# Mutating a nanobody against an efflux transporter subunit

The target, from an Enterobacteriaceae efflux RND transporter permease subunit: RSEQSQITARFKLSKNPEAAAADVRDRVSRVRARLPDAIDEPVIAKVEADATPTVWLAFSSETLSPLEITDLINRIVKPRLQTVPGVAEVNV

The starting nanobody, numbered sequentially like the target: QVQLVESGGGLVQAGDSLRLSCAASGRTSRIHGSGWFRQALGKEREFVAVIFRIASQTYYTDSVKGRFTISRDNAKNTVYLQMNSLKPEDTAVYYCARIGSALFVDISSADDYNYWGQGTQVTVSS

Predicted complex (target, then binder):
């Protein structure tokens, strides 16, 4: 059974939503090499909830536990998303 | 290939509730999310709701928030749309759709959904 964890990046209202999604996609592609092979290719979704540009990311693994996936996200992914221009909040 | 079959549409009066179902059959591919779109006569197909497989994360278009609820039953490979407090403006053909293996998805863009049902008509009279 595949185990999963997610992370959301919310942007300042002034950030262009298409640019936000592109910036996140570029950053994740660079961070992918730092993640173990056991992590599946992430799903990245552009979400425009409440007019706030938001990007949702989902990571899964057939072998890692949800706690292990969340730990990798917190240590490796979250810090690199927090530096994306225009990011206001990153939640796991 | 995945086939999607919607059911549960019909004619109801304003204020009524209706539950749509979307049963999937065929290959058990890598489905990341399931959603509903609707198309009213003379309009473009519009996003209604999506549920992601991961964490059961859901998103809704603003006009249905608080009235519609998307859910799934993994054992039956079926996705539901519970529609409460229906309004005449909800009248449309409702399509279910699935997100396959795409790495980047705009949830409001129909082009990013890989599989589609044939649609079920929902008509809400005043």

The structures and the effect of every mutation are computer predictions, not measurements.

1. What happens when the nanobody's phenylalanine 52 goes to asparagine, arginine 53 to glutamine, tyrosine 59 to glycine and valine 105 to proline? The variant ranks worse than the start, and the model cannot place it reliably. In CDR2, Phe52 and Tyr59 lose rings that rested on the target's Ala45, Trp56 and Val47. In CDR3, Val105 made backbone hydrogen bonds to the target strand at Ile44 and Lys46, and proline has no amide hydrogen to donate. Any of these could matter.

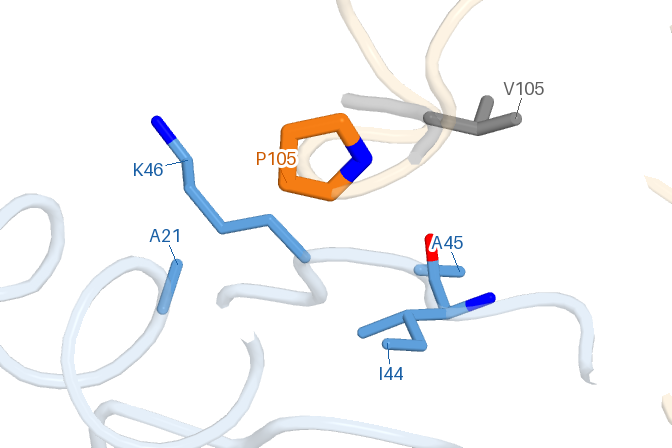
Valine 105 to proline, overlaid on the earlier pose near target Ile44, Ala45 and Lys46, with the old side chain gray, the new one orange and the target blue. Dashes in these pictures mark polar contacts in a single prediction; the text goes by what most predictions agree on, which may be fewer bonds.

2. How does the start respond to arginine 30 to glycine, arginine 53 to asparagine, leucine 103 to arginine and valine 105 to lysine? The calculation disfavors the set and finds no dependable pose. The two original arginines made little or no contact, whereas Leu103 and Val105 lay against the target's Glu41 and Ala45. Long, positive side chains may fit poorly along this strand, though neither is tested alone.

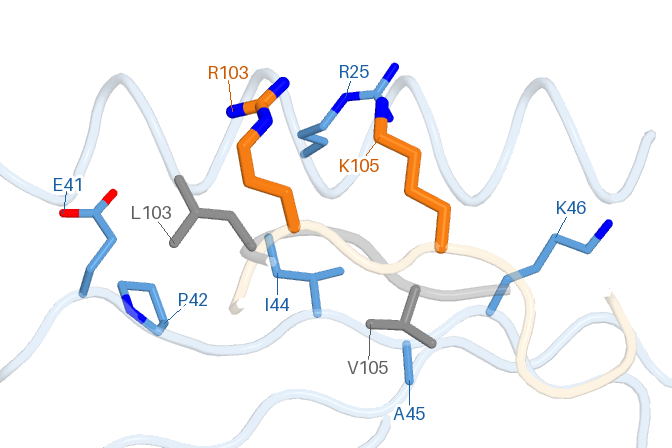
Leucine 103 to arginine and valine 105 to lysine, overlaid on the earlier pose near target Arg25, Glu41, Ile44 and Ala45.

3. What about valine 105 to phenylalanine alone? This is a large predicted gain, and the variant becomes the current lead. Phe105 keeps the backbone bonds and the contact with the target's Ala45, and also reaches its Val43. The pose shifts, taking Phe52 off the target's Ala45 and Gln57 off its Trp56. Fuller coverage of the strand's nonpolar face probably outweighs those losses.

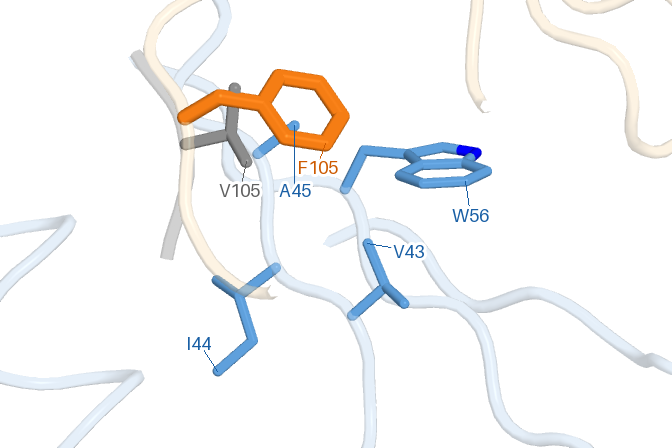
Valine 105 to phenylalanine, with target Val43, Ile44, Ala45 and Trp56.

4. What does histidine 32 to tyrosine do in CDR1? It ranks far worse than the current lead. Both rings sit against the target's Val43, and the only new feature is that the binder's Asp106 comes near the target's like-charged Glu48. These contacts do not readily explain so large a drop.

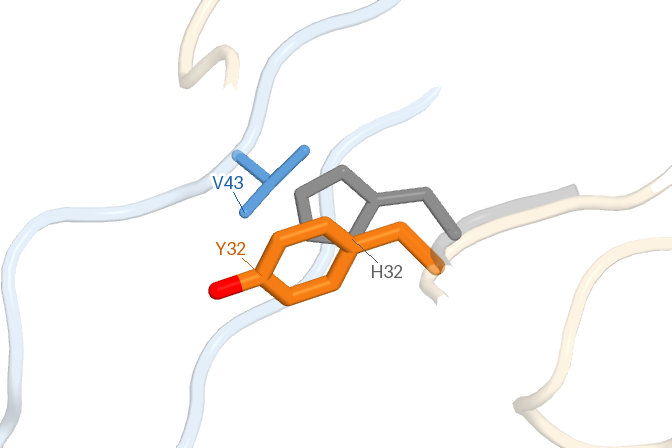
Histidine 32 to tyrosine, beside target Val43.

5. How do alanine 55 to threonine, tyrosine 59 to asparagine, phenylalanine 105 to tyrosine and isoleucine 107 to valine fare together? They are predicted to impair binding greatly, and the pose becomes uncertain. Asn59 gives up a ring that covered the target's Val47 and Ala49, while Tyr105 brings a hydroxyl to the nonpolar patch at its Val43 and Ala45. Both are plausible costs, but the four mutations cannot be separated here.

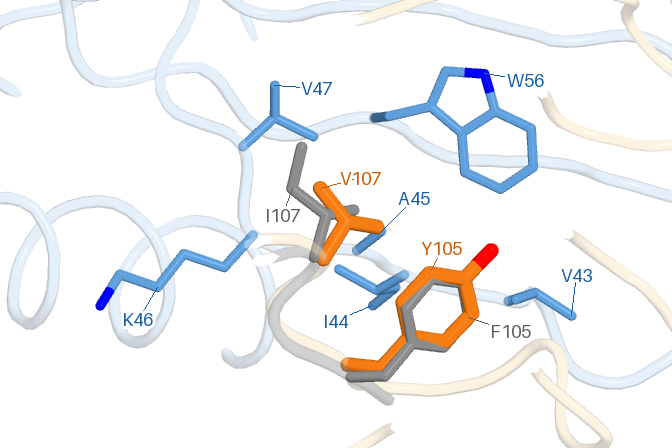
Phenylalanine 105 to tyrosine and isoleucine 107 to valine, overlaid on the earlier pose along target Val43 to Val47 and Trp56.

6. What follows from leucine 103 to aspartate, phenylalanine 105 to isoleucine and isoleucine 107 to leucine? A large predicted loss follows, with no reliable placement. All three positions were paired with the target strand through their backbones. Asp103 would put a negative charge beside the target's Glu41, and Ile105 may fall short of the Val43 that the ring reached.

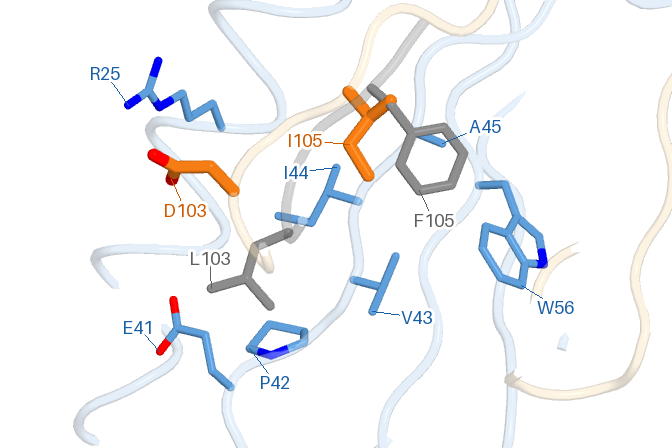
Phenylalanine 105 to isoleucine and leucine 103 to aspartate, with target Glu41, Val43, Ile44 and Ala45.

7. Where do phenylalanine 105 to tryptophan, aspartate 106 to glutamate and isoleucine 107 to alanine leave the design? It ranks far worse, and the model settles on no clear pose. Tryptophan may be too bulky over the target's Val43 and Ala45, and alanine too small to cover its Val47. Glutamate keeps the charge that paired with the target's Lys46 but holds it farther out.

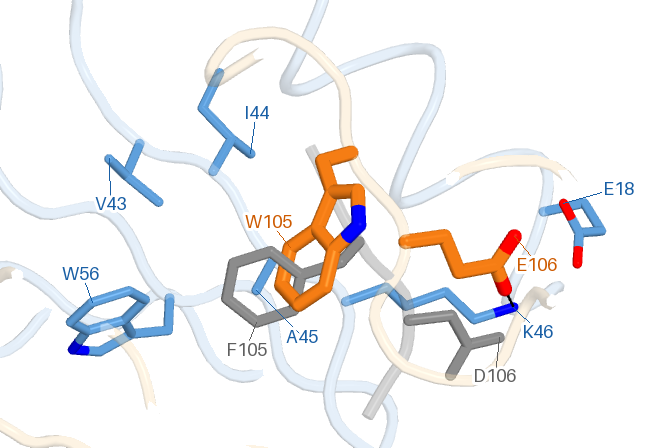
Phenylalanine 105 to tryptophan and aspartate 106 to glutamate, with target Glu18, Val43, Ala45 and Lys46.

8. What is the effect of arginine 53 to aspartate, alanine 55 to asparagine, glutamine 57 to tyrosine and phenylalanine 104 to glutamine? The combination is disfavored. Asn55 and Tyr57 both settle against the target's Gln6, and Tyr57 keeps the hydrogen bond to it. However, Phe104 lay between the target's helix (Ala21, Arg25) and strand (Ile44), and Gln104 retains only Arg25. The binder's Ile54 also leaves the target's Ala58. The lost nonpolar contact may count for more than the additions.

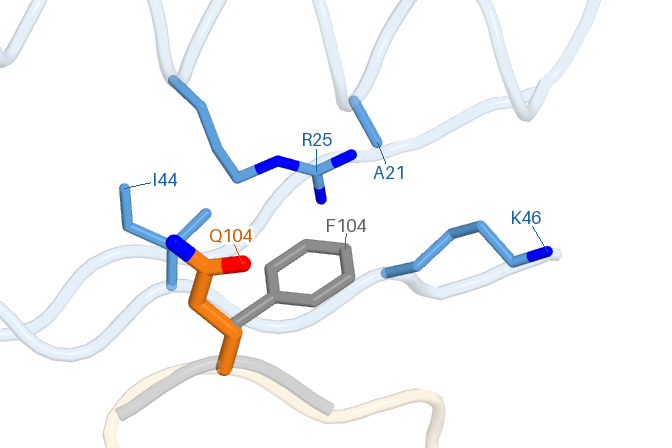
Phenylalanine 104 to glutamine, with target Ala21, Arg25, Ile44 and Lys46.

9. Does arginine 30 to lysine make a difference? The ranking hardly moves, and the current lead stays. Arg30 only grazes the target's Ser2, and Lys30 has no consistent partner. An exchange that preserves charge at the rim of an interface often has little effect.

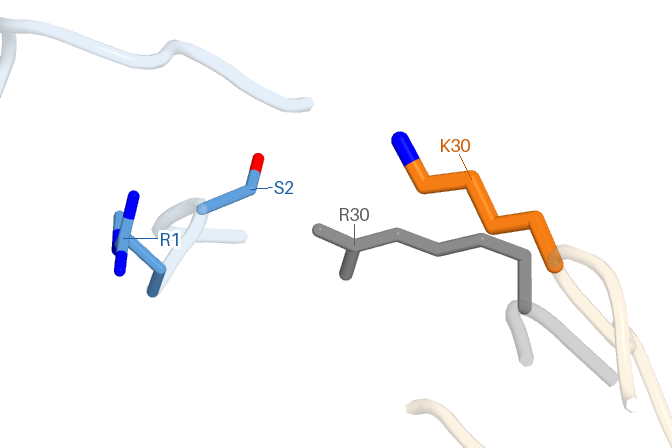
Arginine 30 to lysine, near target Arg1 and Ser2.

10. What comes of isoleucine 54 to valine, leucine 103 to threonine and phenylalanine 104 to tyrosine? The calculation favors the trio, which carries forward as the current lead. Val54 still touches the target's Gln4, Gln6 and Trp56 but loses Ala58, while Thr103 and Tyr104 keep their predecessors' contacts. Threonine suits extended strands and offers a polar neighbor to the target's Glu41, but the contacts do not show which mutation helps.

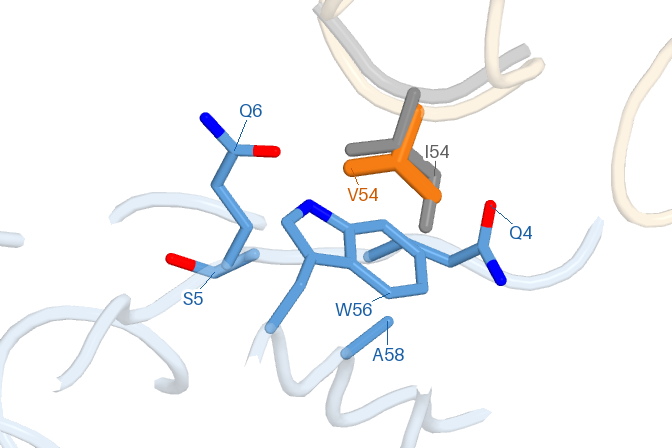
Isoleucine 54 to valine, with target Gln4, Gln6, Trp56 and Ala58.

11. And isoleucine 107 to valine by itself? It ranks about level with the current lead and is not kept. Val107 preserves both the backbone bond to the target's Lys46 and the contact with its Val47. Elsewhere, the binder's Phe52 and Val54 pick up the target's Ala45 and Ser5. Isoleucine's extra carbon seems dispensable, so this mutation is an unlikely cause of the loss in step 5.

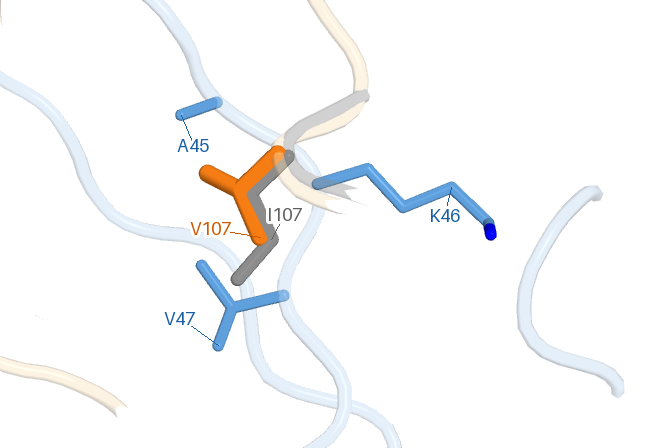
Isoleucine 107 to valine, with target Ala45, Lys46 and Val47.

12. How does the model judge arginine 53 to tyrosine, threonine 103 to isoleucine, tyrosine 104 to histidine and aspartate 106 to asparagine? It strongly disfavors them and cannot dock the variant with confidence. In the current lead, Arg53 hydrogen-bonds to the target's Gln4 and Asp106 forms a salt bridge with its Lys46. Asparagine cannot make that bridge, and histidine offers a smaller, more polar ring to the target's Ala21 and Ile44. No single cause stands out.

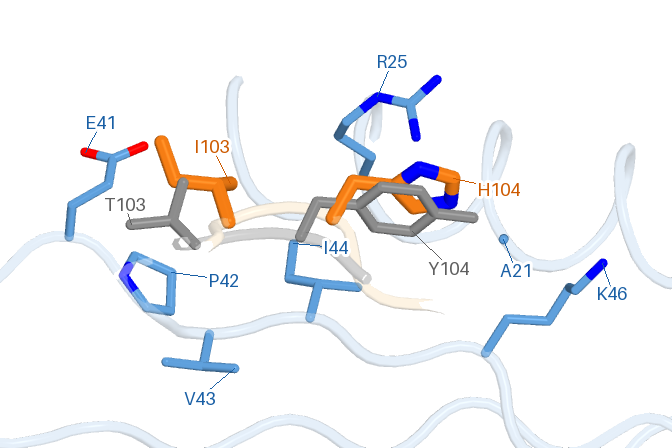
Threonine 103 to isoleucine and tyrosine 104 to histidine, with target Ala21, Arg25, Glu41 and Ile44.

13. What if histidine 32 goes to asparagine, arginine 53 to lysine, alanine 102 to glycine and tyrosine 104 to arginine? The result is a predicted loss. Arg104 gives up the target's Ala21 and Ile44 and lies against its Arg25, bringing two positive charges together. Asn32 only brushes the target's Val43, as position 102 does before and after, and Lys53 loses the hydrogen bond to its Gln4. As in step 8, losing the ring at 104 may contribute.

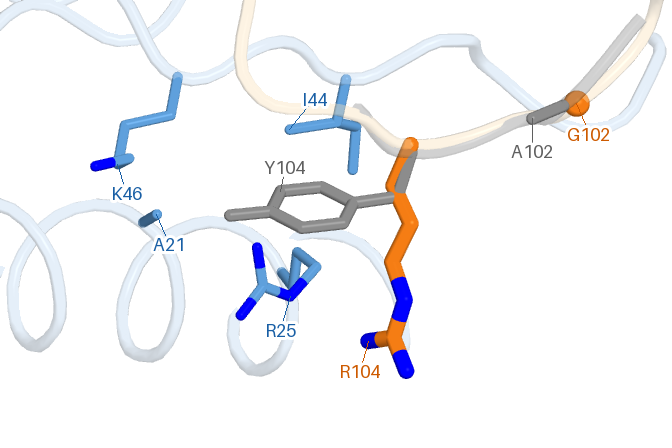
Tyrosine 104 to arginine and alanine 102 to glycine, with target Ala21, Arg25, Ile44 and Lys46.

14. How do tyrosine 59 to aspartate, threonine 103 to valine, aspartate 106 to tyrosine and isoleucine 107 to leucine compare with the current lead? They rank far worse, with no trustworthy pose. Asp59 replaces the ring on the target's Val47 and Ala49 with a charge, Val103 removes a hydroxyl near its Glu41, and Tyr106 cannot form the salt bridge to its Lys46. Every replacement of Tyr59 so far accompanies a loss, though always alongside other mutations.

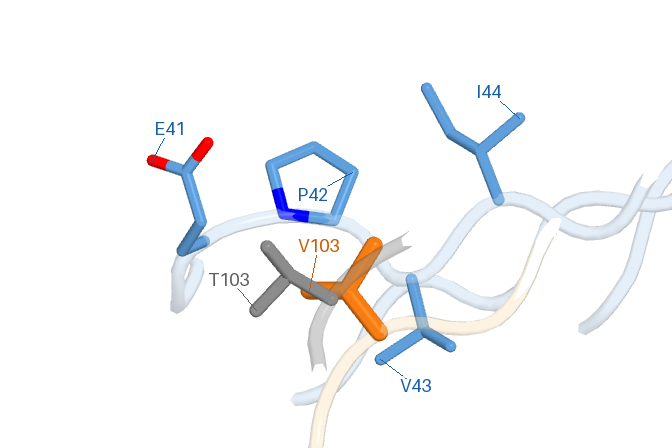
Threonine 103 to valine, overlaid on the earlier pose beside target Glu41 to Ile44.

15. What does isoleucine 107 to proline do? It is predicted to impair binding severely. Pro107 still touches the target's Val47, but without an amide hydrogen it loses the backbone bond to Lys46. New contacts from the binder's Phe52 to the target's Ala45 and Val47 do not compensate. Since valine keeps that bond and is tolerated, the backbone pairing appears to be what matters.

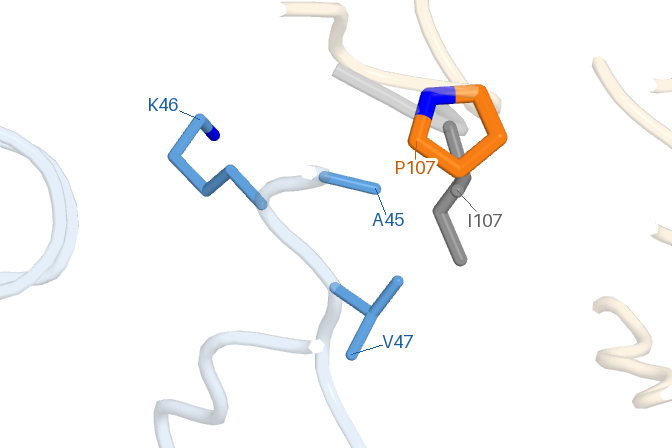
Isoleucine 107 to proline, with target Ala45, Lys46 and Val47.

16. What about aspartate 106 to serine? The calculation is essentially indifferent, so Asp106 stays. Serine gives up the salt bridge to the target's Lys46 but also escapes the nearby negative charge of its Glu18. It still lies against Lys46, and both it and the binder's Ser108 hydrogen-bond to the target's Glu48. These effects may roughly cancel.

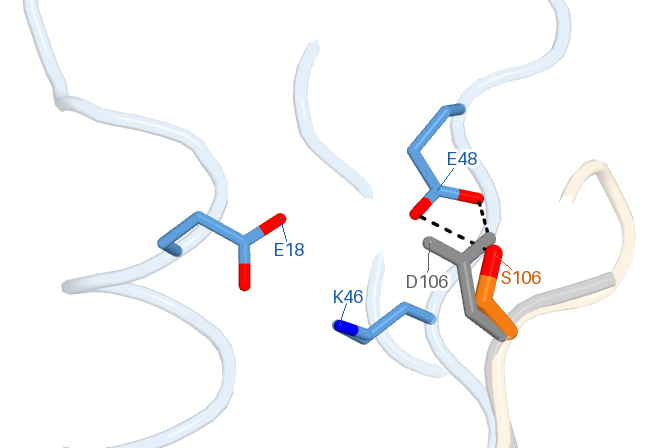
Aspartate 106 to serine, with target Glu18, Lys46 and Glu48.

17. What results from arginine 30 to glutamate, valine 54 to isoleucine, tyrosine 104 to phenylalanine and isoleucine 107 to valine? The set ranks better and becomes the current lead. Ile54, restored, regains the target's Ala58 but leaves its Gln6. Phe104 and Val107 keep the existing contacts, and Glu30 has no lasting partner. The binder's Thr103 now reaches the target's Val43, and framework Asp62 hydrogen-bonds to the backbone of its Ala51. Two of the step 10 mutations are thus undone, which hints that Thr103 is the useful one, though neither gain can be assigned to one mutation.

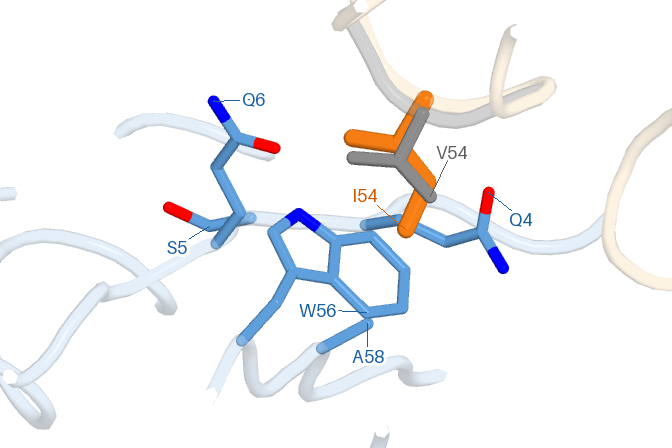
Valine 54 to isoleucine, with target Gln4, Gln6, Trp56 and Ala58.

18. How does phenylalanine 105 to leucine fare? The calculation predicts a large loss. Leu105 keeps the backbone bonds and the target's Ala45 but no longer reaches its Val43. Hydrogen bonds also disappear from the binder's Thr103 to the target's Glu41, and from Asp62 to the backbone of the target's Asp50. This mirrors step 3 and suggests that the position needs the ring's reach as well as its nonpolar character.

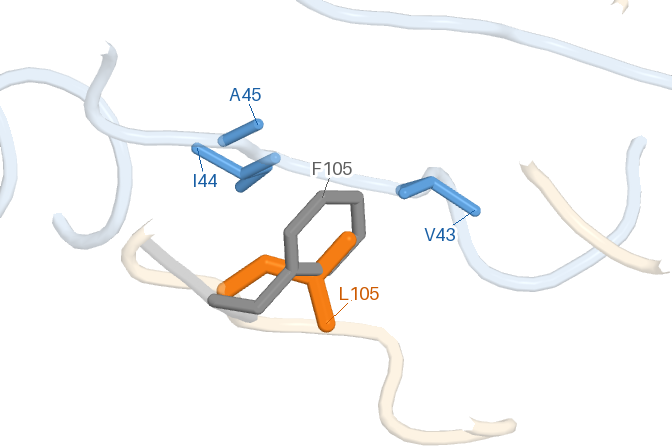
Phenylalanine 105 to leucine, with target Val43, Ile44 and Ala45.

The best design overall comes from step 17. It ranks far better than the start, has a confidently predicted interface, and carries four net mutations: arginine 30 to glutamate, leucine 103 to threonine, valine 105 to phenylalanine and isoleucine 107 to valine.

Its sequence is: QVQLVESGGGLVQAGDSLRLSCAASGRTSEIHGSGWFRQALGKEREFVAVIFRIASQTYYTDSVKGRFTISRDNAKNTVYLQMNSLKPEDTAVYYCARIGSATFFDVSSADDYNYWGQGTQVTVSS

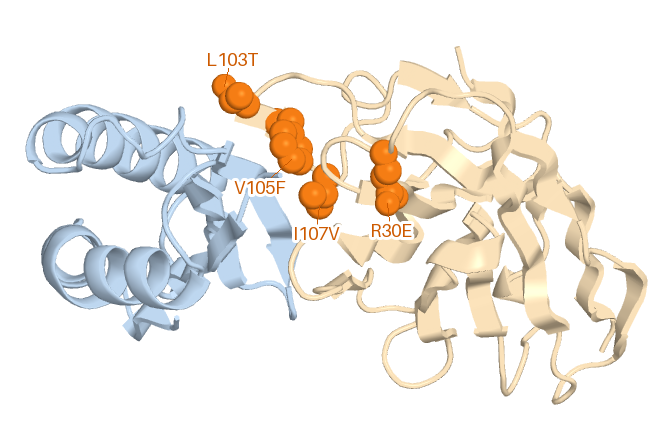
The final complex, with the target pale blue, the binder pale orange and the side chains that differ from the start as orange spheres.

For this target, the predictions favor a CDR3 whose backbone at 103, 105 and 107 pairs with the target strand at Ile44 and Lys46. The clearest side-chain preference is phenylalanine at 105, covering the target's Val43 and Ala45. Position 107 accepts isoleucine or valine against the target's Val47, and 106 accepts aspartate or serine beside its Lys46. On evidence from combined mutations, 104 does best with phenylalanine or tyrosine between the target's helix and strand, and 103 with threonine beside its Glu41.

Around this core, the best-ranked design keeps His32 on the target's Val43, nonpolar Phe52 and Ile54 on its Trp56, and Tyr59 on its Val47 and Ala49. Gln57 hydrogen-bonds to the target's Gln6, and Lys65 forms a salt bridge with its Asp50. The predictions argue against proline in the paired strand, valine or leucine at 105, and tyrosine at 32. Less certainly, they also disfavor charged side chains at 103 to 105 and removing the ring at 59.